# Mutations in a nanobody against a Streptomyces GPP34 family phosphoprotein

The starting design is a 117-residue nanobody modelled against a GPP34 family phosphoprotein from Streptomyces, possibly a single domain of it. All structures and effects on binding are computational predictions, not measurements.

Target: MTIGKHNTFVWVHRSDGDALRTMAEANRHEEMAWIAEQCERAGLHPSEPTPELIRLEALALRPGTWPTQSNLLEAAMRVRLAAPDLVGPWVPFTHEEREAQRLPGRRYGTAKQKFTDKLALDIDPVLVDHGHLAAYRISEPIVAELIAENLVGPGASRSRAARQRREELQAQIYTLGRVVREALAAIVGP

Starting nanobody: EVQLVESGGGLVQPGGSLRLSCVGSGRLSDYDNLGWYRQAPGQEPEFLARIDYFGLTEYADSVKGRFTISRDLAKSTVYLQMDYLKPEDTAVYYCNAEVTEGPEEAWGQGTQVTVSS

Predicted complex (target, then binder):
């Protein structure tokens, strides 16, 4: 079942999220400048609303591309998910596995982390599903240990030792958020 | 950690309805996911419903169309409306709040729902 029917949300470093938004804004400004130039060539005053036909013709003649934030993130995810550690093949979820993922503490993203930017993952749902499946299969031994030690769920041990152990294991969980953070770092790094 | 308290459970006849409430000690708007789960004696816990940060809902197939999750963030409360109850719905019902990849997850103490003729 695809979860990308609705937007997914992930945590990223603030600086990386800001860099992505800056790149997308710069692309938008270049697009606006190109369209304005084509309108001037067509005899339109720069302050007038651009007719849709002129906009479409200008974009058809553009010298390159101006990817949006979603386009940039989607391309980065395609590259990251093609890497040997994430490409697969991965065994698809069974019905039972999809249901088990709905329990708290067994879901990816319960690790203690200090990321401060929530980034909407508005990209191709197939990539989101791929990232989820890969992250789950990589983390499966850790989740199995959480369950075996009775560390998750409403009936889980609440002792100080159990809480400490749960936190140790949860910190090792590979998450969809981590996939996205790694993809983003590759496009916004130095 | 927020403290969660469930209420509204009880005994109901098959076909009946109940509305569960879960009140949080802090702002539930700080959480990415608010959800309802149940556990019958001798069984594994079962996911029922979730409402995420954006207000989007998700339901288990076994309750879709019969159960409705909602929230009132101003009152720090999440609700589960349960209609057309069946004996198989008998369980302890728990609410949960969590932050994706964050440090915080909380469970309520549970409220008993018994569906019996």
């Amino acid at each position: 079942m695809t979860i990308g029917k609705h937007n997914t949300f992930v945590w990223v470093h603030r600086s990386d999220g800001d860099a992505l938004r800056t790149m997308a804004e710069a692309n938008r400004h270049e697009e606006m400048a190109w369209i304005a130039e084509q309108c001037e060539r067509a005899g339109l005053h720069p302050s007038e609303p651009t007719p849709e036909l002129i906009r479409l013709e200008a974009l058809a003649l553009r010298p390159g591309t101006w990817p949006t934030q979603s386009n940039l993130l989607e391309a980065a995810m395609r590259v990251r998910l093609a890497a040997p550690d994430l490409v697969g093949p991965w065994v698809p979820f069974t019905h039972e596995e999809r249901e088990a993922q709905r329990l708290p503490g067994r879901r990816y993203g319960t690790a203690k982390q200090k990321f401060t930017d929530k980034l909407a993952l508005d990209i191709d749902p197939v990539l989101v599903d791929h990232g989820h499946l890969a992250a789950y299969r990589i983390s499966e031994p850790i989740v199995a240990e959480l369950i075996a030690e009775n560390l998750v769920g409403p009936g889980a041990s609440r002792s100080r030792a159990a809480r400490q152990r749960r936190e140790e294991l949860q910190a090792q969980i590979y998450t969809l958020g981590r996939v996205v953070r790694e993809a983003l770092a590759a496009i916004v790094g130095p | 950690e927020v403290q969660l308290v469930e209420s509204g459970g009880g005994l109901v006849q098959p076909g009946g309805s109940l509305r569960l409430s879960c009140v949080g000690s802090g702002r539930l708007s700080d959480y990415d996911n608010l959800g309802w789960y149940r556990q019958a004696p001798g069984q594994e816990p079962e996911f029922l419903a979730r409402i995420d940060y954006f207000g989007l809902t998700e339901y288990a197939d076994s309750v879709k169309g019969r159960f409705t999750i909602s929230r009132d963030l101003a009152k720090s409360t999440v609700y589960l409306q349960m209609d057309y109850l069946k004996p198989e719905d008998t369980a302890v019902y728990y609410c949960n709040a969590e932050v994706t990849e964050g440090p915080e997850e909380a469970w309520g103490q549970g409220t008993q729902v018994t569906v019996s003729s």

Residues are numbered sequentially along each chain, not by an antibody scheme. Framework residues Tyr37, Pro45, Tyr94 and Trp107 cover a target patch around Pro104 and Pro154, while Phe47 and the CDR2 residues Arg50, Glu58 and Tyr59 surround target Arg102. Asp32 in CDR1 pairs with target Lys118. In CDR3, Glu98 and Glu101 form salt bridges with target Arg107 and Arg181, respectively.

Each step mutates the reference, meaning the best design so far, and is compared with it.

## Step 1: Asn33Trp and Glu101Ser

The Asn33Trp/Glu101Ser variant is predicted to perform worse than the reference. Asn33 in CDR1 only grazes target Arg107, whereas Glu101 hydrogen-bonds to target Gly109 and Thr175 and pairs with Arg181. The variant cannot be placed reliably. Serine cannot form that salt bridge and tryptophan may crowd the interface, but their effects are not separated.

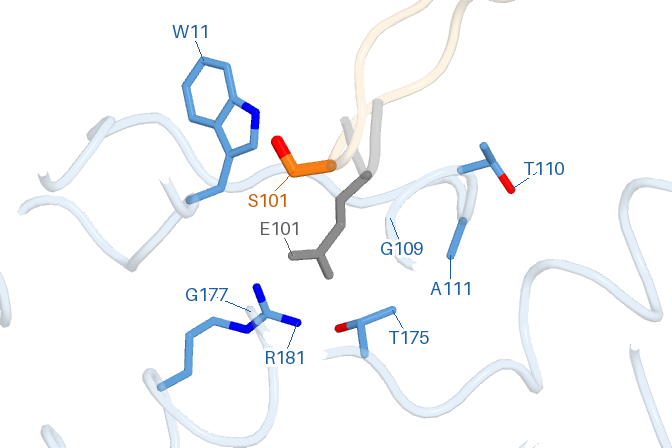
Glu101Ser laid onto the earlier pose near target Thr175 and Arg181, with the old side chain gray, the new one orange and target residues blue. Throughout, dashed lines are the polar contacts of just the one model drawn; the description keeps to bonds found in a majority of the models.

## Step 2: Gly102Phe

In the model, Gly102Phe seems not to matter for binding. This CDR3 glycine lightly brushes target Gly109 and Thr110, and phenylalanine reaches Trp11, Lys112 and Phe115. The contacts do not explain why the added packing brings no benefit. Glycine is retained.

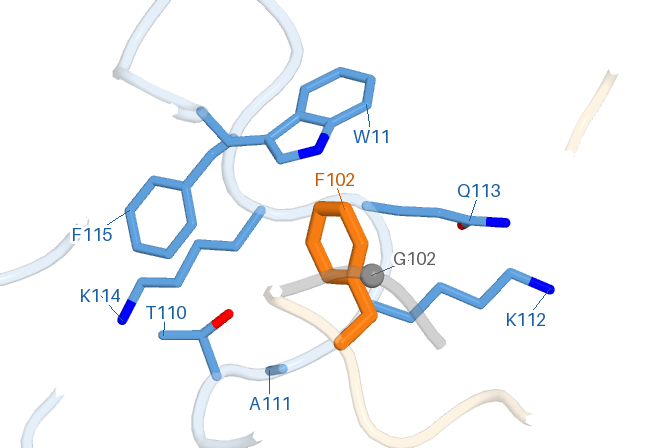
Gly102Phe with target Trp11, Lys112 and Phe115.

## Step 3: Glu105Arg

The Glu105Arg variant is predicted to associate less readily than the reference. Glu105 in CDR3 has marginal contact with target Pro104, Gly105 and Arg166, and the variant has no dependable pose. A positive charge near Arg166 is plausibly repelled.

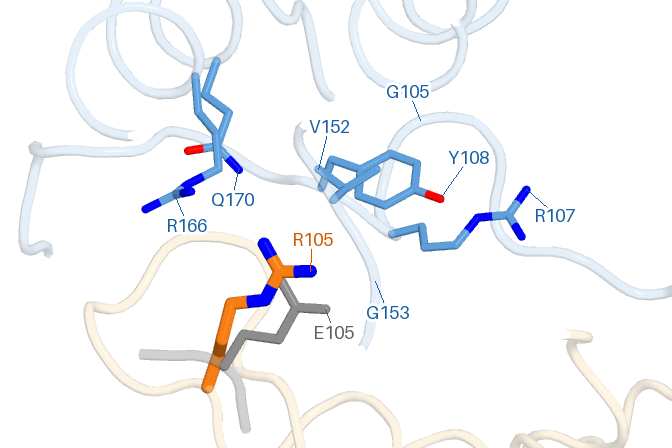
Glu105Arg with target Gly105, Val152 and Arg166.

## Step 4: Arg50Tyr

Arg50Tyr seems to diminish predicted affinity sharply. Arg50 hydrogen-bonds to the backbone of target Arg102, although it lies near the like charge of Arg107. With tyrosine, the binding mode becomes uncertain. The long, flexible hydrogen-bond donor appears to be worth more than relief from that repulsion.

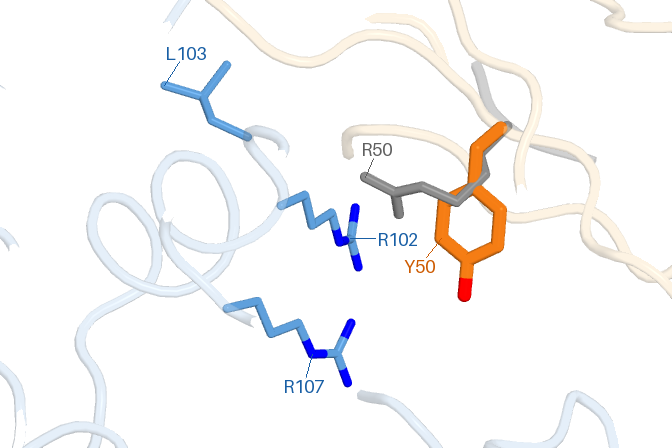
Arg50Tyr with target Arg102, Leu103 and Arg107.

## Step 5: Thr100Asp

Thr100Asp is expected to improve binding. This CDR3 position keeps its backbone hydrogen bond to target Trp11 and adds a salt bridge with Arg107. The gain likely comes from supplying a complementary charge without disturbing the main chain. This variant becomes the reference.

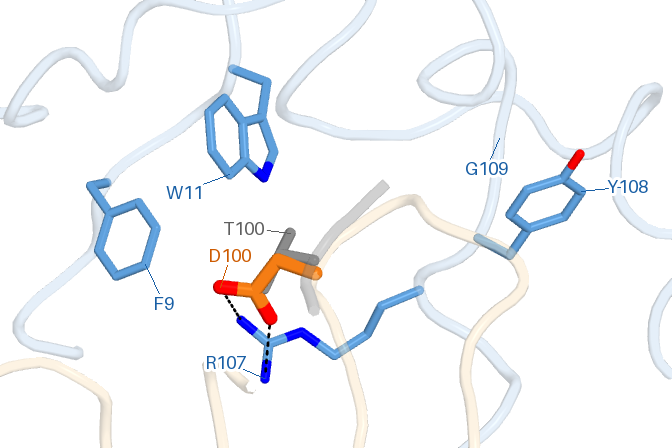
Thr100Asp with target Trp11 and Arg107.

## Step 6: Glu58Arg and Gly102Leu

The Glu58Arg/Gly102Leu variant is predicted to perform far worse than the reference. Glu58 forms a salt bridge with target Arg102, while the nanobody's Gly102 now skims target Tyr108 and Ala111. No reliable pose emerges. Turning an ion pair into two facing arginines is a likely cost, though leucine may contribute.

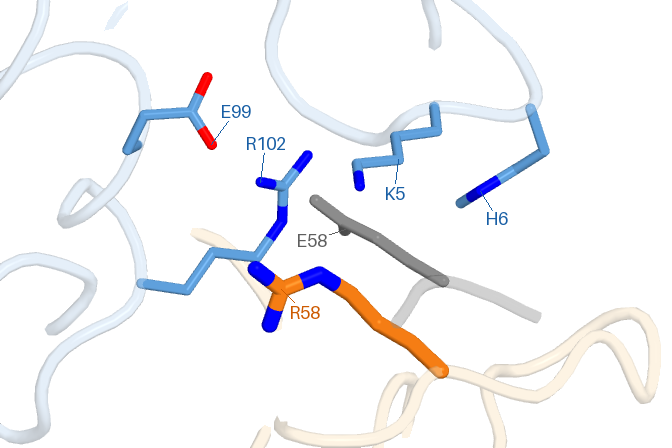
Glu58Arg with target Glu99 and Arg102.

## Step 7: Asp32Met

Asp32Met seems to hurt predicted binding severely. Asp32 pairs with Lys118 on a target strand, and the methionine variant cannot be positioned with confidence. Because this mutation stands alone, it suggests that a longer, nonpolar side chain is a poor substitute for the carboxylate.

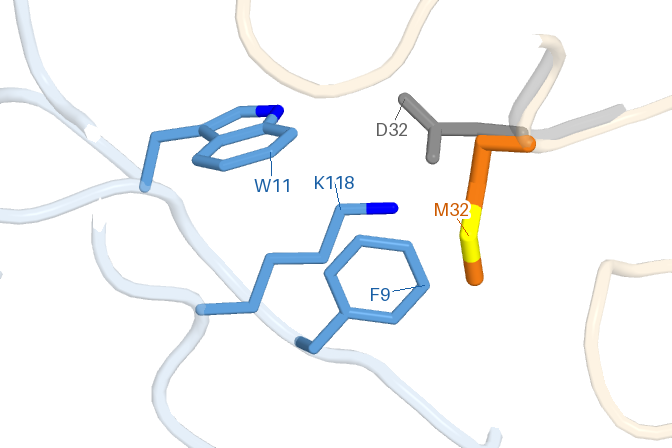
Asp32Met laid onto the earlier pose, with target Phe9, Trp11 and Lys118.

## Step 8: Glu98Val and Gly102Leu

The Glu98Val/Gly102Leu variant is predicted to associate much less readily than the reference. In the reference, Glu98 only brushes target Arg107, and Gly102 is similarly peripheral. The variant's placement is unresolved. Such light contacts do not explain so large a loss, which may reflect altered CDR3 shape or charge.

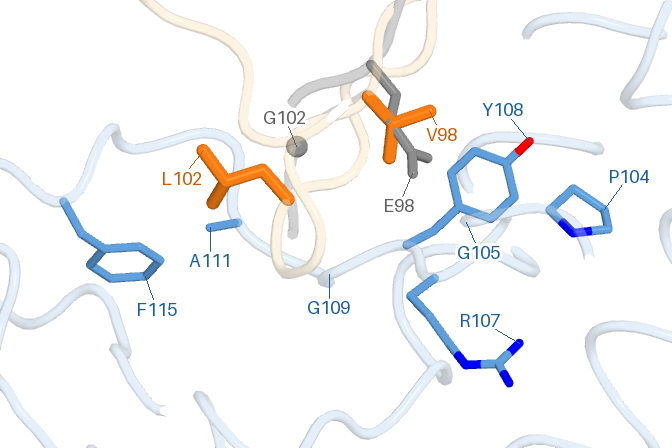
Glu98Val and Gly102Leu with target Arg107, Tyr108 and Ala111.

## Step 9: Asp32Glu and Arg50His

Together, Asp32Glu and Arg50His seem to diminish predicted affinity greatly. The original residues engage target Lys118 and the Arg102 backbone, respectively, and the variant has no trustworthy pose. Glutamate preserves charge but adds length, while histidine lacks arginine's reach. Since both change at once, glutamate's own suitability remains unknown.

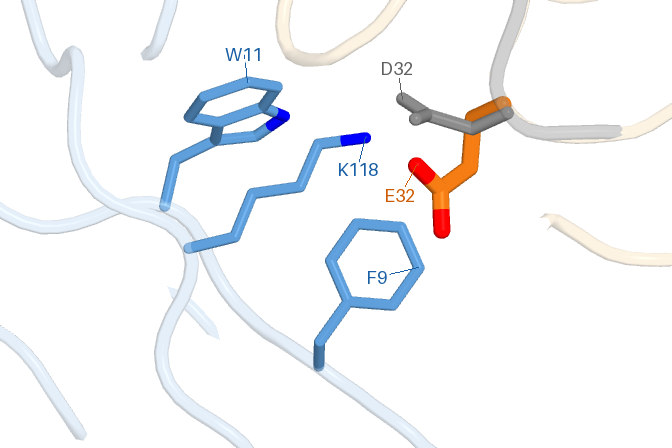
Asp32Glu laid onto the earlier pose, with target Trp11 and Lys118.

## Step 10: Gly102Leu

Gly102Leu alone is expected to weaken binding. Glycine's faint contacts with target Tyr108 and Ala111 give way to equally faint ones with Tyr108, Gly109, Gln113 and Phe115. Leucine may restrict the loop without the compensating packing that phenylalanine achieves. The larger losses in steps 6 and 8 suggest that Glu58Arg and Glu98Val add costs of their own.

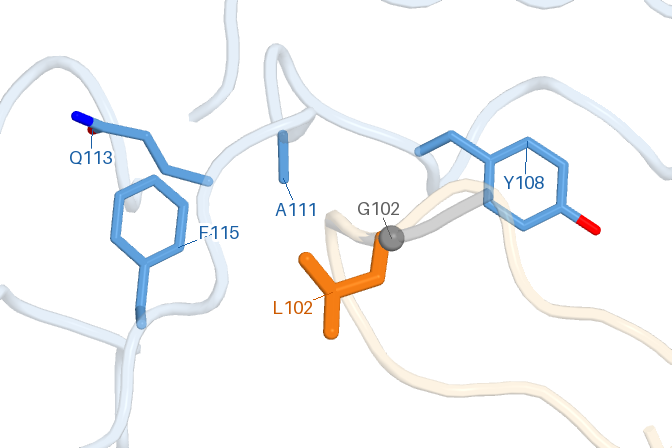
Gly102Leu with target Tyr108, Gln113 and Phe115.

## Step 11: Glu98Gln and Asp100Asn

The Glu98Gln/Asp100Asn variant is predicted to perform worse than the reference. Gln98 rests more closely against target Arg107 than glutamate does. Asn100, however, loses both the Arg107 salt bridge and the backbone hydrogen bond to Trp11, and only grazes Phe9 and Trp11. Two amides of similar shape apparently cannot replace the two acids in this setting.

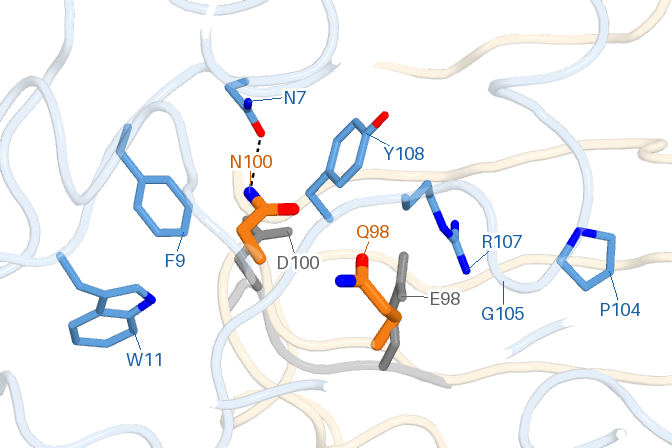
Glu98Gln and Asp100Asn with target Phe9, Trp11 and Arg107.

## Step 12: Asp32Thr

Asp32Thr seems to hurt predicted binding. Threonine lies against target Trp11 and gives up the Lys118 salt bridge. Elsewhere, the nanobody's Phe54 gains contact with Lys118, but Asp100 loses its backbone bond to Trp11. The loss is milder than with methionine, yet both results suggest that packing does not replace this ion pair.

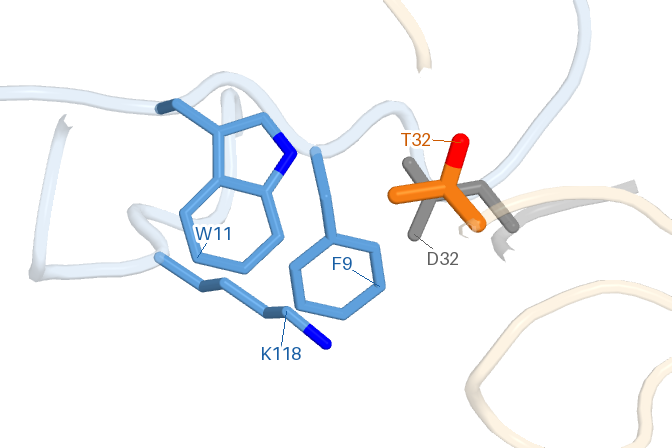
Asp32Thr with target Phe9, Trp11 and Lys118.

## Step 13: Tyr53Trp and Glu105Lys

The Tyr53Trp/Glu105Lys variant is predicted to associate less readily than the reference. Tyr53 in CDR2 skims target Phe9 and Lys118, and Glu105 skims Pro104, Gly105 and Arg158. The variant adopts a different pose, in which Trp53 rests against and hydrogen-bonds to target His132 while Lys105 has no persistent partner. The result echoes Glu105Arg, although either mutation could drive the change.

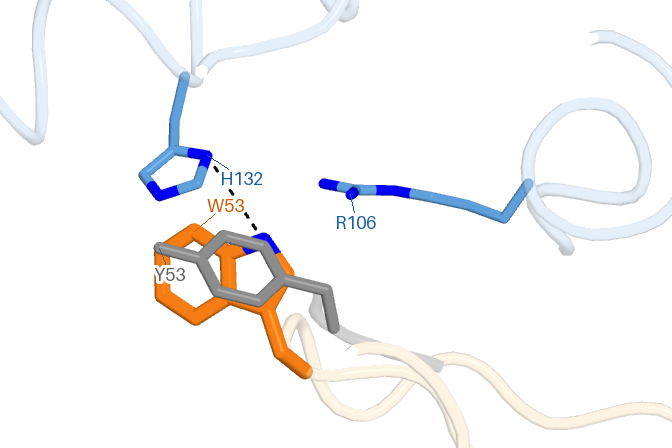
Tyr53Trp with target Arg106 and His132, with the old binder laid onto the new pose.

## Step 14: Arg50Asp and Glu101His

Arg50Asp with Glu101His seems to diminish predicted affinity markedly. Arg50 bonds to the target Arg102 backbone, while Glu101 makes main-chain bonds with target Arg107 and Ala111, hydrogen-bonds to Thr175 and pairs with Arg181. The variant yields no credible pose. Aspartate cannot donate arginine's hydrogen bond and histidine lacks glutamate's negative charge, so two anchors are probably lost together.

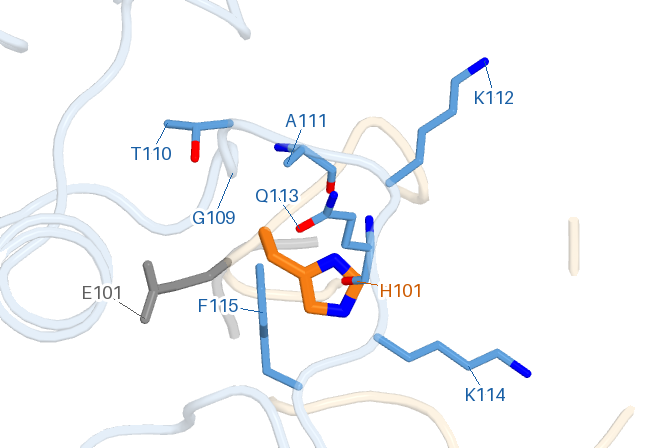
Glu101His with target Gly109, Thr110 and Ala111.

## Step 15: Glu98Arg and Glu105Asp

Glu98Arg with Glu105Asp is expected to weaken binding substantially. Both glutamates touch the target only lightly, Glu98 at Arg107 and Glu105 around Pro104, and the variant's pose is uncertain. Placing arginine beside target Arg107 is the more obvious liability, but the shorter acid at 105 is not tested alone.

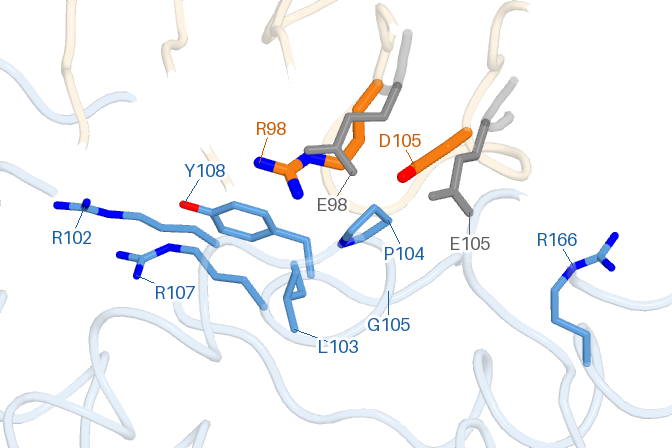
Glu98Arg and Glu105Asp with target Pro104, Arg107 and Arg166.

## Step 16: Tyr53Asn and Asn96Asp

The Tyr53Asn/Asn96Asp variant is predicted to perform worse than the reference. Asn53 loses tyrosine's slight contact with target Phe9 and Lys118. At the base of CDR3, Asp96 meets target Pro104, whereas Asn96 has no lasting contact in the reference. Removing an aromatic ring or placing a charge against nonpolar proline could each account for the loss.

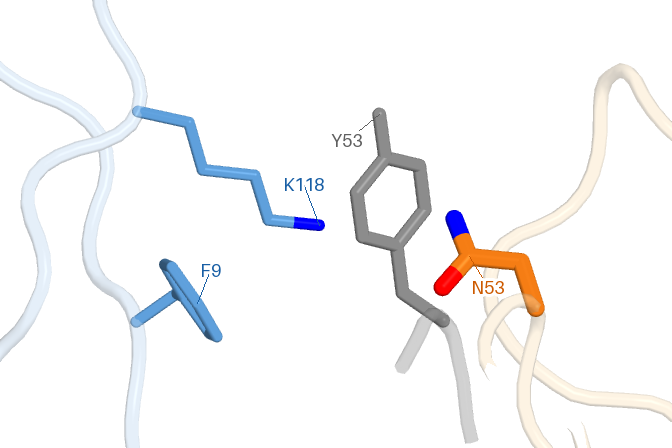
Tyr53Asn with target Phe9 and Lys118.

## Step 17: Asp100His and Glu105Phe

Asp100His with Glu105Phe seems to help predicted binding greatly. His100 trades the bonds to target Trp11 and Arg107 for contact with Tyr108. Phe105 replaces glutamate's marginal contacts with packing against target Pro104, Gly105, Val152 and Arg166, a surface whose nonpolar parts plausibly suit an aromatic ring.

The pose shifts, and the nanobody framework gains hydrogen bonds: Trp107 to the backbone of target Val152, and the backbones of Trp107 and Gly108 to target Arg158. Neither mutation is isolated, so the credit belongs to the pair, which is carried forward.

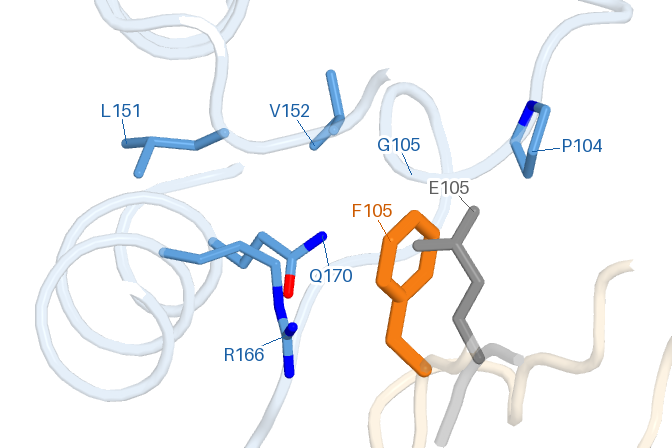
Glu105Phe with target Pro104, Gly105, Val152 and Arg166.

## The resulting design

The best design overall is the step 17 variant, which differs from the start by Thr100His and Glu105Phe. It is predicted to bind far better than the starting nanobody, with moderate confidence in the modelled interface.

Final nanobody: EVQLVESGGGLVQPGGSLRLSCVGSGRLSDYDNLGWYRQAPGQEPEFLARIDYFGLTEYADSVKGRFTISRDLAKSTVYLQMDYLKPEDTAVYYCNAEVHEGPEFAWGQGTQVTVSS

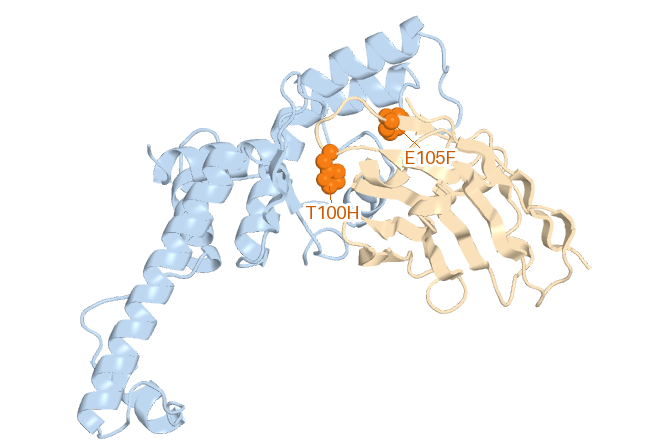
The whole final complex, with the target pale blue, the nanobody pale orange and the side chains at 100 and 105 as orange spheres.

## What the predictions favor against this target

The predictions favor acids opposite the target's basic residues: Asp32 at Lys118, Glu58 at Arg102 and Glu101 at Arg181. Single mutations support this directly only for Asp32. Nanobody position 50 favors arginine, which reaches the backbone of target Arg102. Every variant that replaces Glu98 also fares worse, though always alongside another mutation.

The target loops around Pro104 and Val152 to Pro154 favor aromatic and nonpolar partners, supplied by the nanobody's Tyr37, Pro45, Tyr94, Trp107 and Phe105. Tyr53 and Phe54 provide similar cover near target Phe9 and Lys118. Position 100 benefits from aspartate in the original pose, but histidine paired with Phe105 is predicted to do much better.

The predictions disfavor uncharged replacements for Asp32, substitutions at Arg50, and new positive charges at nanobody positions 58, 98 and 105, which face target arginines. Bulk at nanobody position 102 offers no predicted gain, with phenylalanine neutral and leucine unfavorable, so glycine suffices there.